# An antibody Fv against a DUF3263 domain-containing protein: interface mutations and their predicted effects

## Target surface and starting design

The surface covered by the binder is mostly helical and strongly basic. Arginines dominate it, a nonpolar patch lies to one side, and an exposed tryptophan sits in a nearby loop. It belongs to a DUF3263 domain-containing protein from Actinomycetes, and the sequence used here may be one domain of a longer protein. The binder is an antibody Fv, with its heavy-chain variable domain called HC and its light-chain variable domain called LC.

Structures and verdicts on binding alike come from computation; nothing here was measured in a laboratory.

Target sequence: MEHIPAPRDGDEPAPPAAAEPALSEREQQILAFEQKWWKHAGAKEQAIRDTFELSSTRYYQLLNALLDNPAALAHDPVLVGRLRRLRSTRARTRRR

Starting design: VH: EVQLEQSGAELMKPGASVKISCKATGYTYPDSFSEWIKQRPGHSLEWIGEINLENGDTYYNEKVKGKVTFTADASSNTAYMQLSSLTSEDSAVYYCARLEGTDYYWGQGTTLTVSS VL: DIELTQSPATLSVTPGDSVSLSCRASQSISIELHWYQQKSHESPRLLIKYARILESGIPSRFSGSGSGTDFTLSINSVETEDFGVYFCQQTREPPFTFGGGTKLDIK

The two are predicted to dock like this:
């Protein structure tokens, strides 16, 4: 349950018909978190727990789903594009 | 900011192998890519493939499968592309490029000439 | 492989003209289309990333638009330094193919 109420209606304009569904606040926070650089994986994993109160497994499940969301690509195309390339490369070569 | 310096021009005979290097200077990220692009005279750019510099994972354009091999040396911050069994079709300028964070950087190009 | 078709192949203009260059993809690539400029004997130079984001240091007379399969690079009031060859590239799926290029010549 979110602490902050849903956005008020009042004035539009409505978003364009081709516009992506809006990202949730948590989804935006995950993208913002992915902008950070980590010297080693242990530091990132601890920061995930501290920031989101999520296990690493759950966090990466959410991130993976987010990378497939068209709204994420539209929101931050450079970051999401990079993360999708990293994921795609790992999937293509993992069996070797 | 990252700068990419490629090894110098190469003149090779058919059937030989050559290794082109691409050294990065400046700040680099732990999870970056090195990419390679071919350009024959009067032709467009051809994407050859990439290597993930964090873990060594590679992807090659199917057209060059068996022709090229990518490697990298983290200690010298250098990526390599080896071309084997050279033919005149391999004569081109070869560029390295790097995705560092959210920015792309290009090397100056390495001219390869293969002649009998 | 995703094919990119650029048109026109050559465009002759006078400095001060405004121009548009077309790139059409053989299937949807969303906004994962990038524009490069290449001058004679130089490396390609990134101008526009993700269809519309201007790369740092690139003059604001350059702009990009489009999504899906149809993309446009626009140059408002062409300057003499803009002559060269322009390539589009897709990064939706490998191989990350380039278009054949549009040569921008002085008239």
């Amino acid at each position: 349950m979110e602490h902050i109420p849903a956005p008020r209606d009042g004035d539009e304009p409505a978003p364009p018909a081709a516009a992506e569904p809006a990202l949730s606040e948590r989804e935006q926070q995950i993208l913002a978190f992915e902008q950070k650089w980590w010297k080693h994986a242990g530091a990132k994993e601890q920061a995930i727990r501290d920031t989101f109160e999520l296990s690493s497994t759950r966090y990466y499940q959410l991130l993976n789903a987010l990378l497939d969301n068209p709204a994420a690509l539209a929101h931050d195309p450079v970051l999401v594009g990079r993360l999708r390339r990293l994921r795609s490369t790992r999937a293509r070569t993992r069996r070797r | 900011e990252v700068q990419l310096e490629q090894s110098g021009a190469e003149l090779m005979k058919p059937g030989a192998s050559v290794k082109i290097s691409c050294k990065a200077t400046g700040y680099t990220y732990p999870d970056s890519f090195s990419e390679w692009i071919k350009q024959r005279p009067g032709h467009s750019l051809e994407w050859i493939g990439e290597i993930n510099l964090e873990n060594g994972d590679t992807y090659y354009n199917e057209k060059v499968k068996g022709k090229v091999t990518f490697t990298a040396d983290a200690s010298s911050n250098t990526a390599y592309m080896q071309l084997s069994s050279l033919t005149s079709e391999d004569s081109a300028v070869y560029y390295c490029a790097r995705l560092e964070g959210t920015d792309y950087y290009w090397g100056q190009g390495t001219t390869l000439t293969v002649s009998s | 492989d995703i094919e990119l078709t650029q048109s026109p192949a050559t465009l002759s203009v006078t400095p001060g003209d405004s121009v548009s260059l077309s790139c059409r993809a053989s299937q949807s690539i969303s906004i994962e289309l990038h524009w490069y400029q290449q001058k004679s004997h130089e490396s390609p130079r990134l101008l526009i990333k993700y269809a519309r984001i201007l790369e740092s240091g690139i003059p604001s007379r350059f702009s990009g638009s489009g999504s899906g399969t149809d993309f446009t690079l626009s140059i408002n009031s062409v300057e003499t330094e803009d002559f060269g060859v322009y390539f589009c590239q897709q990064t939706r799926e490998p191989p990350f193919t380039f278009g054949g290029g549009t040569k921008l010549d002085i008239k």

Residues are numbered sequentially along each chain, not by an antibody scheme. On the target, the basic helical surface includes R82, R84, R85, R90 and R92, with S88, T89 and T93 among them. L73, P77 and V78 form the nonpolar patch, L86 adds another nonpolar side chain, and W37 is the loop tryptophan. The starting design is the first reference, but the model does not place it on the target reliably, so its contacts cannot be read. Each variant is compared with the reference of the moment, which changes only when a variant is predicted to bind better.

## 1. LC F96D

The first mutation, LC F96D, replaces an aromatic residue in CDR-L3 with a small acidic one. This variant is less likely to bind, by the model, and the starting design remains the reference.

Neither F96 nor D96 has a dependable position against the target. The change swaps a large nonpolar side chain for a negative charge, but with no readable contacts on either side, the structures do not explain the result.

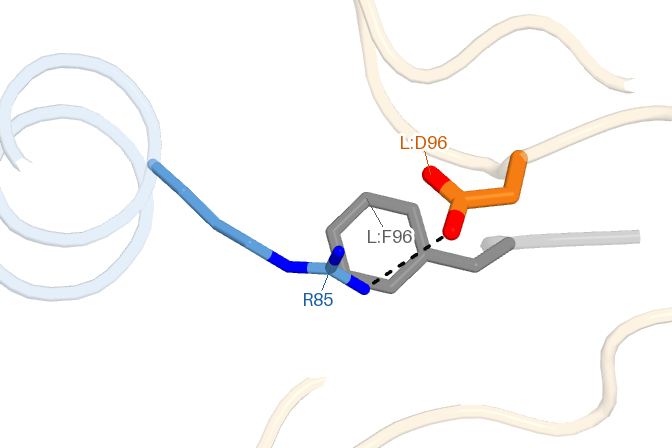
Close-up of LC F96D, with the old side chain in gray, the new one in orange and target residue R85 in blue. In every panel, a dashed line is a polar contact in that particular model; only those that persist from model to model count as bonds in the text.

## 2. HC N52L

HC N52L exchanges a polar side chain in CDR-H2 for a nonpolar one. Predicted binding is stronger, and the variant becomes the reference.

The contacts of N52 cannot be read in the starting design. In the variant, L52 rests against target L86. A plausible reason for the gain is that leucine suits this nonpolar neighbor better than the polar asparagine does.

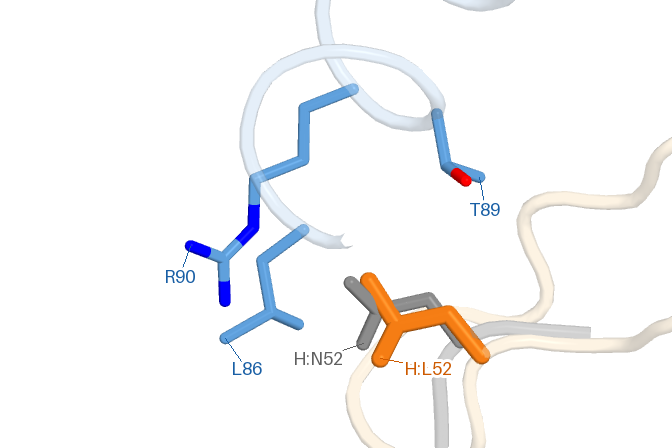
Close-up of HC N52L with target residues L86, T89 and R90.

## 3. HC E35Q + HC E50Y

This variant combines HC E35Q in CDR-H1 with HC E50Y in CDR-H2, removing two acidic side chains at once. The predicted effect is strongly negative, and the reference stays as it was.

In the reference, both glutamates form salt bridges with target R85. E35 also packs against that arginine, while E50 hydrogen-bonds to T89. In the variant, neither Q35 nor Y50 has a reliably modelled contact. Losing two negative charges that face one arginine probably contributes, since neither glutamine nor tyrosine can replace a salt bridge. The mutations were made together, so their separate shares are unknown.

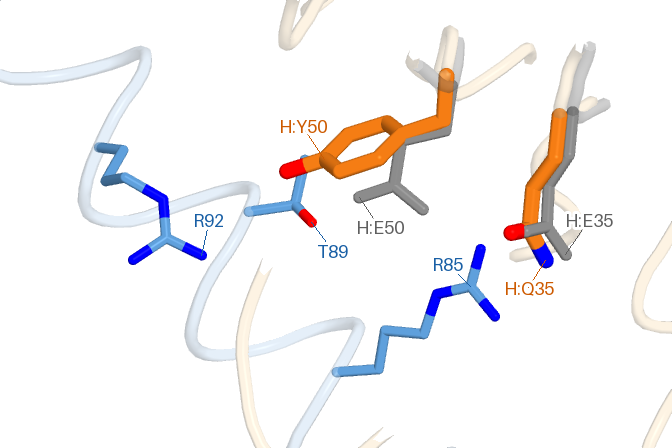
Close-up of HC E50Y and HC E35Q, laid onto the earlier design's pose, with target residues R85, T89 and R92.

## 4. HC E54G

HC E54G removes another acidic side chain from CDR-H2, leaving glycine. The variant is less likely to bind, by the model, and is not carried forward.

E54 forms a salt bridge with target R90 in the reference. Glycine has no side chain with which to make one, and G54 shows no dependable contact. The lost charge pairing is the likely reason for the weaker prediction, and here a single mutation isolates the position.

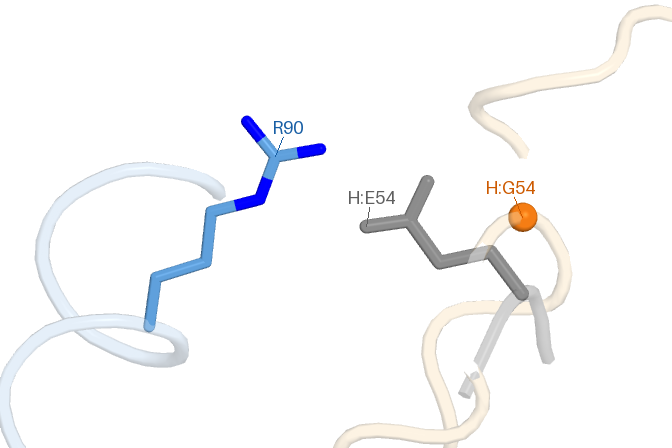
Close-up of HC E54G with target residue R90.

## 5. LC I31V + LC Y50K

LC I31V trims a nonpolar side chain in CDR-L1, and LC Y50K turns an aromatic residue in CDR-L2 into a positively charged one. Predicted binding is much weaker for the pair, so the reference is unchanged.

Both original residues lie on the target's nonpolar patch: I31 against L73 and P77, Y50 against P77 and V78. Neither replacement has a reliably placed contact. Lysine lacks tyrosine's aromatic ring, which may be costly on this patch, but the paired design cannot separate that effect from the shortening at position 31.

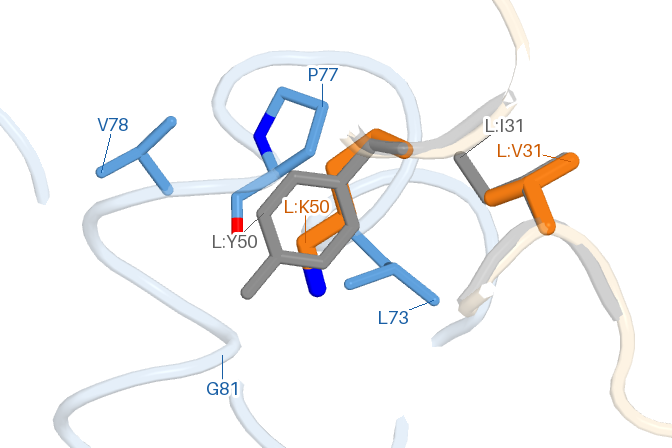
Close-up of LC Y50K and LC I31V, laid onto the earlier design's pose, with target residues L73, P77, V78 and G81.

## 6. HC Y59W

HC Y59W swaps one aromatic residue for a larger one in CDR-H2. The predicted effect is neutral, and the reference is retained.

Y59 packs against target R92, and W59 does the same. Since the contact survives the mutation, a similar prediction is unsurprising.

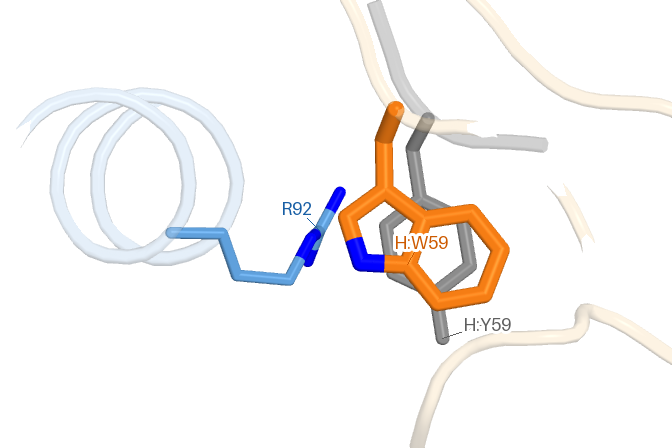
Close-up of HC Y59W with target residue R92.

## 7. LC F96D, on the new reference

LC F96D is tried again, this time in a design that carries HC L52 and has readable contacts. Once more the variant is less likely to bind, by the model, and the reference holds.

F96 now packs against target R85, whereas D96 has no dependable contact. An acid beside an arginine might seem attractive, but E35 and E50 of HC already pair with R85. One possible reading is that a further negative charge has little to add there.

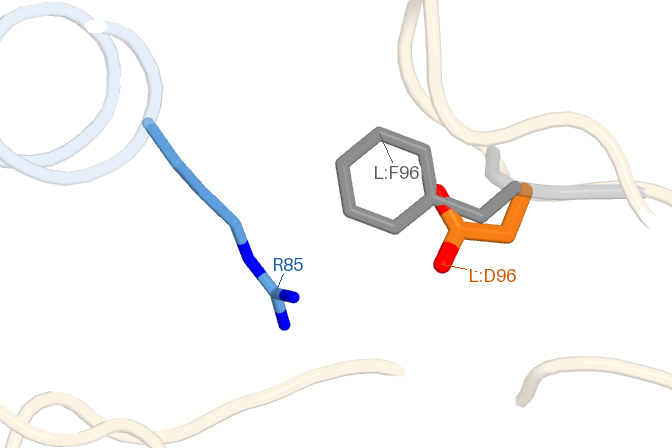
Close-up of LC F96D, laid onto the earlier design's pose, with target residue R85.

## 8. LC Y50L

LC Y50L keeps a nonpolar side chain in CDR-L2 but removes the aromatic ring. Predicted binding is much weaker, and the variant is set aside.

Y50 covers target P77 and V78 in the reference; L50 has no reliably modelled contact. This mutation stands alone, so the large loss belongs to position 50. Nonpolar character by itself appears insufficient, which suggests that tyrosine's ring matters on this patch.

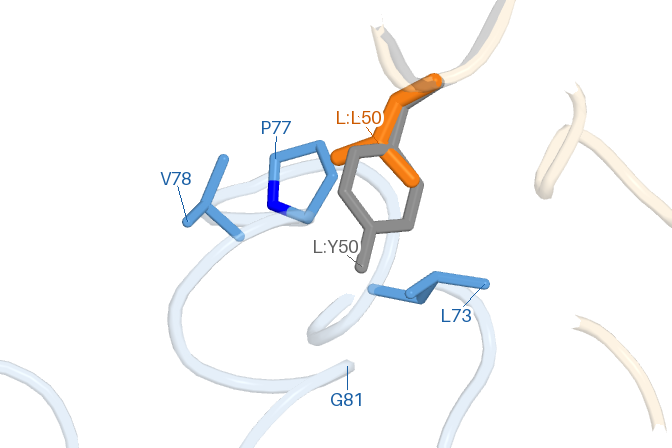
Close-up of LC Y50L, laid onto the earlier design's pose, with target residues L73, P77, V78 and G81.

## 9. HC F33L

HC F33L replaces an aromatic side chain in CDR-H1 with a smaller nonpolar one. The predicted effect is positive, and this variant becomes the reference.

F33 packs against target R85, L86 and T89, while L33 keeps only R85. The modelled pose also shifts, and HC L52 loses its contact with L86. The variant therefore has fewer of these contacts yet a better prediction, and the contacts do not explain why.

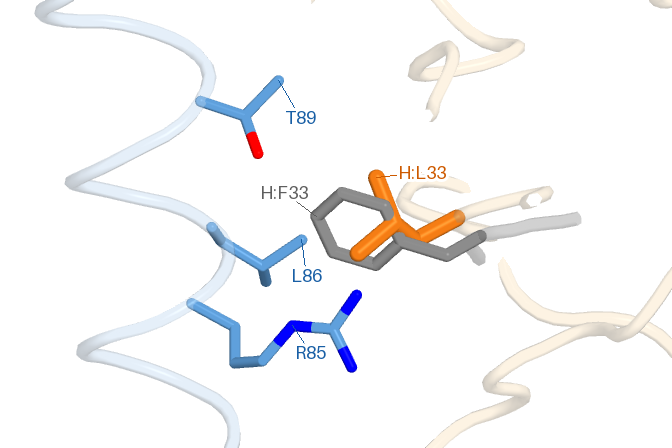
Close-up of HC F33L with target residues R85, L86 and T89.

## 10. HC T58S

HC T58S is a conservative change in CDR-H2 from one small hydroxyl-bearing residue to another. By the model, the variant is about as likely to bind as the reference, which stays in place.

T58 makes only slight contact with target T93. In the variant, the backbone of S58 hydrogen-bonds to T93, and HC E35 gains packing against R85. These additions bring no predicted benefit, perhaps because the two side chains are so alike in size and polarity.

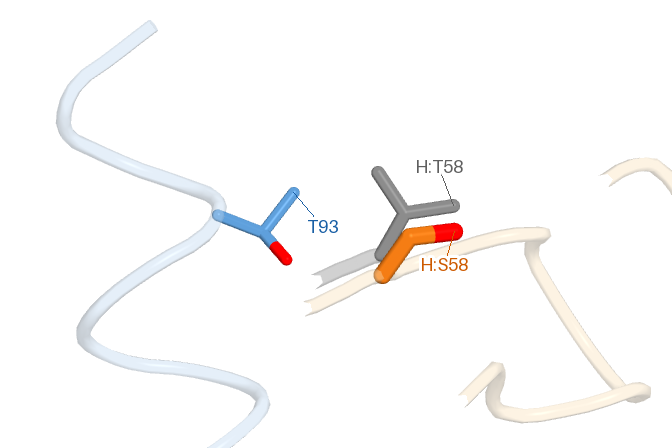
Close-up of HC T58S with target residue T93.

## 11. LC R92E

LC R92E reverses a charge in CDR-L3, from positive to negative. Predicted binding is weaker, and the reference is kept.

In the reference, LC R92 sits near target R84, a pairing of like charges that looks unfavorable. Yet E92 does not settle into a contact with R84, and LC E32 loses its packing against target L73. That loss may account for part of the result; simple charge matching would have suggested the opposite outcome.

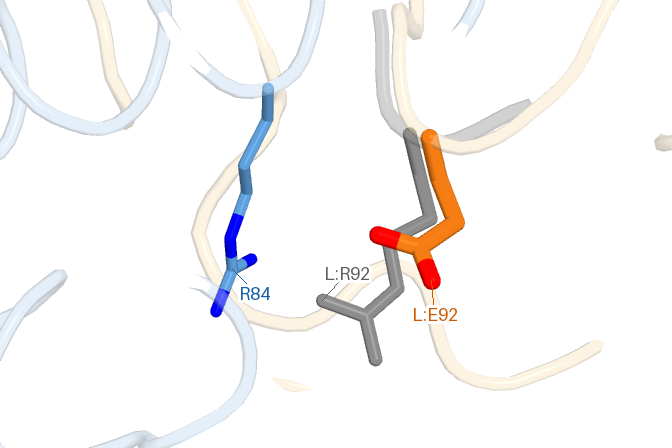
Close-up of LC R92E with target residue R84.

## 12. HC G101R

HC G101R introduces a long, positively charged side chain into CDR-H3, where there was none. The variant is more likely to bind, by the model, and becomes the reference.

The backbone of G101 hydrogen-bonds to target R82. The side chain of R101 instead hydrogen-bonds to the backbone of Q35 and K36 and packs against W37 and R82. Elsewhere, HC L33 gains contact with T89, and HC L99 with R85. The longer side chain's added reach, including to aromatic W37, probably outweighs the cost of placing its charge near that of R82.

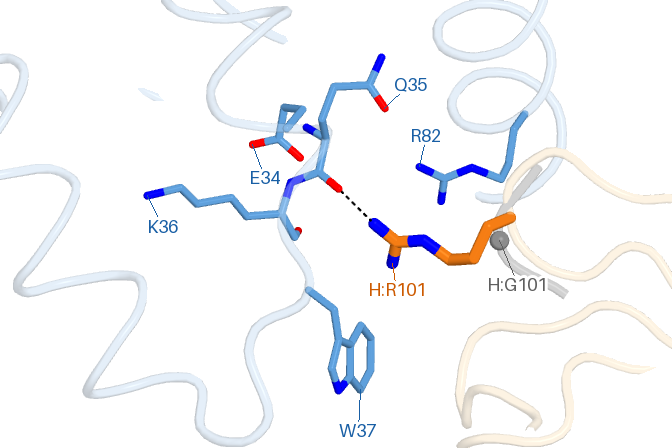
Close-up of HC G101R with target residues E34, Q35, K36, W37 and R82.

## 13. HC T102G + LC F96A

HC T102G removes a small side chain from CDR-H3, and LC F96A cuts the CDR-L3 phenylalanine back to alanine. Predicted binding is stronger for the combination, which becomes the reference.

T102 packs against target V78, whereas G102 only grazes V78 and R82. F96 packs against R85, and A96 has no lasting contact. LC T91 takes up packing on R85 as HC L99 loses it. Less bulk may let the two loops settle differently, but the contacts do not establish this, and neither mutation can be credited alone. The result does show that losing the F96 contact need not be harmful.

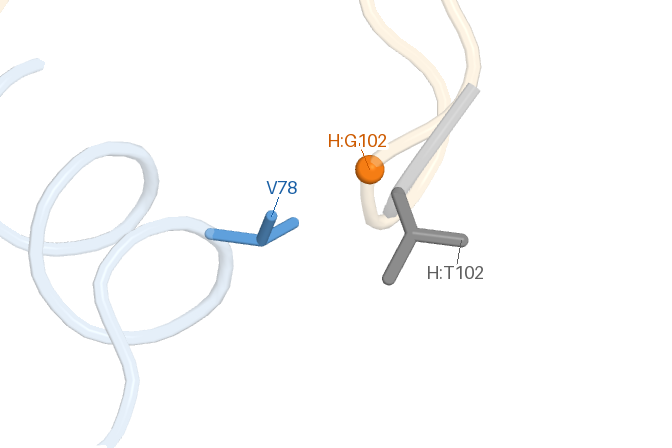
Close-up of HC T102G with target residue V78.

## 14. HC Y29F

HC Y29F removes only a hydroxyl group from an aromatic residue in CDR-H1. The predicted effect is neutral, and the reference does not change.

Y29 packs against target W37, and F29 does too. The aromatic ring shared by both residues is probably enough to maintain this contact.

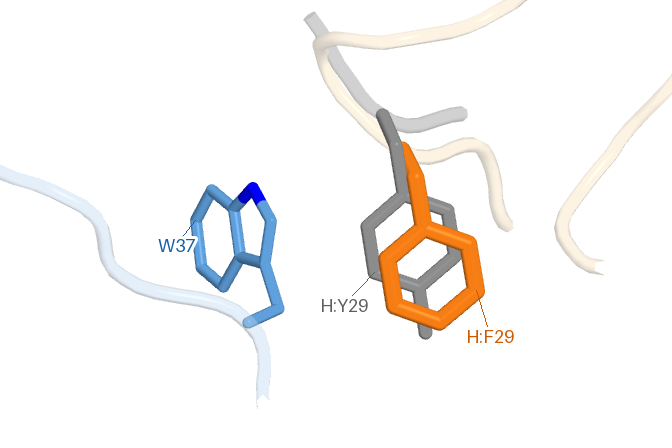
Close-up of HC Y29F with target residue W37.

## 15. HC Y27F + HC Y59N

HC Y27F drops a hydroxyl group in CDR-H1, while HC Y59N puts a smaller polar residue into CDR-H2. Together they leave predicted binding about level, and the reference remains.

Y27 makes marginal contact with target W37, and F27 packs against it more firmly. Y59 both hydrogen-bonds to and packs against target R92; N59 keeps only the packing. A small gain and a small loss might offset each other, though the paired design cannot confirm it.

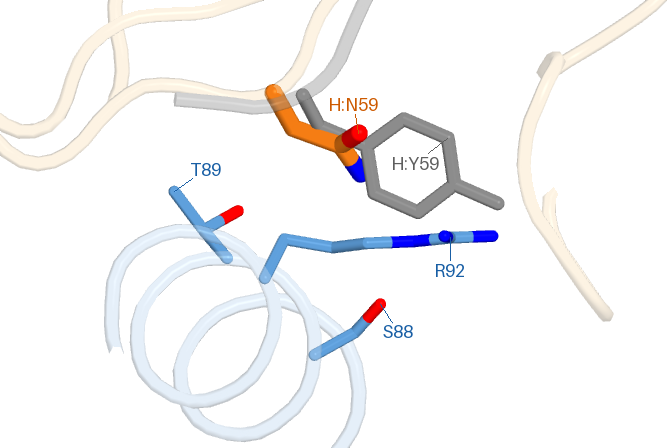
Close-up of HC Y59N with target residues S88, T89 and R92.

## 16. HC Y27L + HC Y59E

HC Y27L replaces an aromatic residue in CDR-H1 with a nonpolar one, and HC Y59E brings an acid into CDR-H2. By the model, the variant is neither more nor less likely to bind, and it does not displace the reference.

L27 loses the marginal contact with target W37. E59 gives up the hydrogen bond to R92 but keeps packing there, adding contact with T89 and a hydrogen bond to S88. HC D31 no longer packs against L86. As gains and losses are mixed, the contacts give no clear reason for the level result.

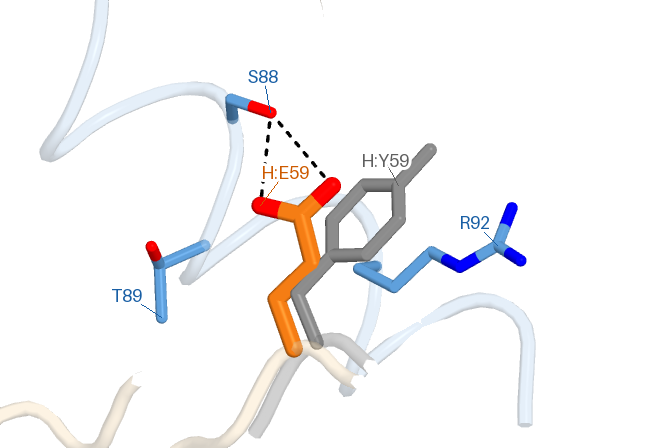
Close-up of HC Y59E with target residues S88, T89 and R92.

## Final design

The best design is the variant from section 13. It carries HC F33L, N52L, G101R and T102G, together with LC F96A. Its predicted binding is much stronger than that of the starting design, and its modelled interface is moderately confident.

Final design: VH: EVQLEQSGAELMKPGASVKISCKATGYTYPDSLSEWIKQRPGHSLEWIGEILLENGDTYYNEKVKGKVTFTADASSNTAYMQLSSLTSEDSAVYYCARLERGDYYWGQGTTLTVSS VL: DIELTQSPATLSVTPGDSVSLSCRASQSISIELHWYQQKSHESPRLLIKYARILESGIPSRFSGSGSGTDFTLSINSVETEDFGVYFCQQTREPPATFGGGTKLDIK

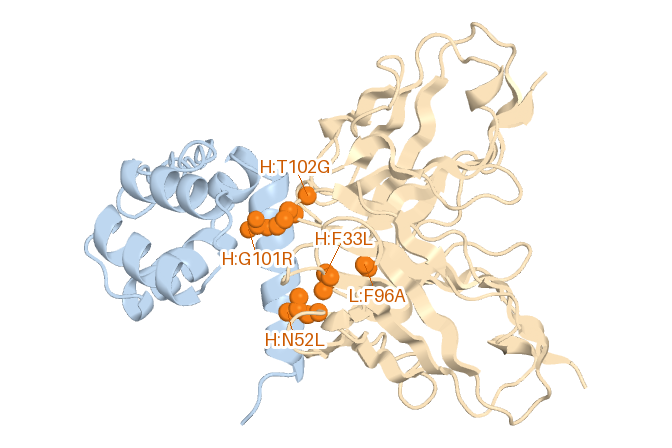
The whole final complex, with the target in pale blue, the binder in pale orange and the side chains that differ from the start as orange spheres.

## What this target wants from a binder

The predictions favor acidic side chains facing the target's arginines. In the final model, HC E35 and E50 pair with R85, HC E54 with R90, HC D31 with R82 and LC E32 with R84. Support is clearest for E54, whose replacement by glycine was tested alone. E35 and E50 were replaced only together, with a large predicted loss, while D31 and E32 were never mutated.

The nonpolar patch calls for a different chemistry. LC Y50 lies over P77, V78 and G81, and tyrosine is strongly favored there: leucine alone is predicted to be much worse, as is lysine when combined with I31V. LC I31 covers L73 and P77, but its own importance remains unresolved.

In HC, leucine is favored over asparagine at position 52 and over phenylalanine at 33. L52 contacts L86 at first but R90 in the final model, so its benefit should not be tied to one partner. At position 101, a long arginine that reaches W37 and the neighboring backbone is favored over glycine. Glycine at HC 102 and alanine at LC 96 are supported only as a pair.

Some positions look tolerant. HC Y29 accepts phenylalanine, and T58 accepts serine. Position 59 accepts tryptophan alone, and asparagine or glutamate alongside changes at position 27, all without a clear predicted effect.

The predictions advise against removing the acids that face R85 and R90, or the tyrosine over the nonpolar patch. They also caution against adding acids merely because arginines are near: aspartate at LC 96 and glutamate at LC 92 are both predicted to weaken binding. Nor is a longer list of contacts a dependable guide, since HC F33L loses contacts and is still predicted to bind better.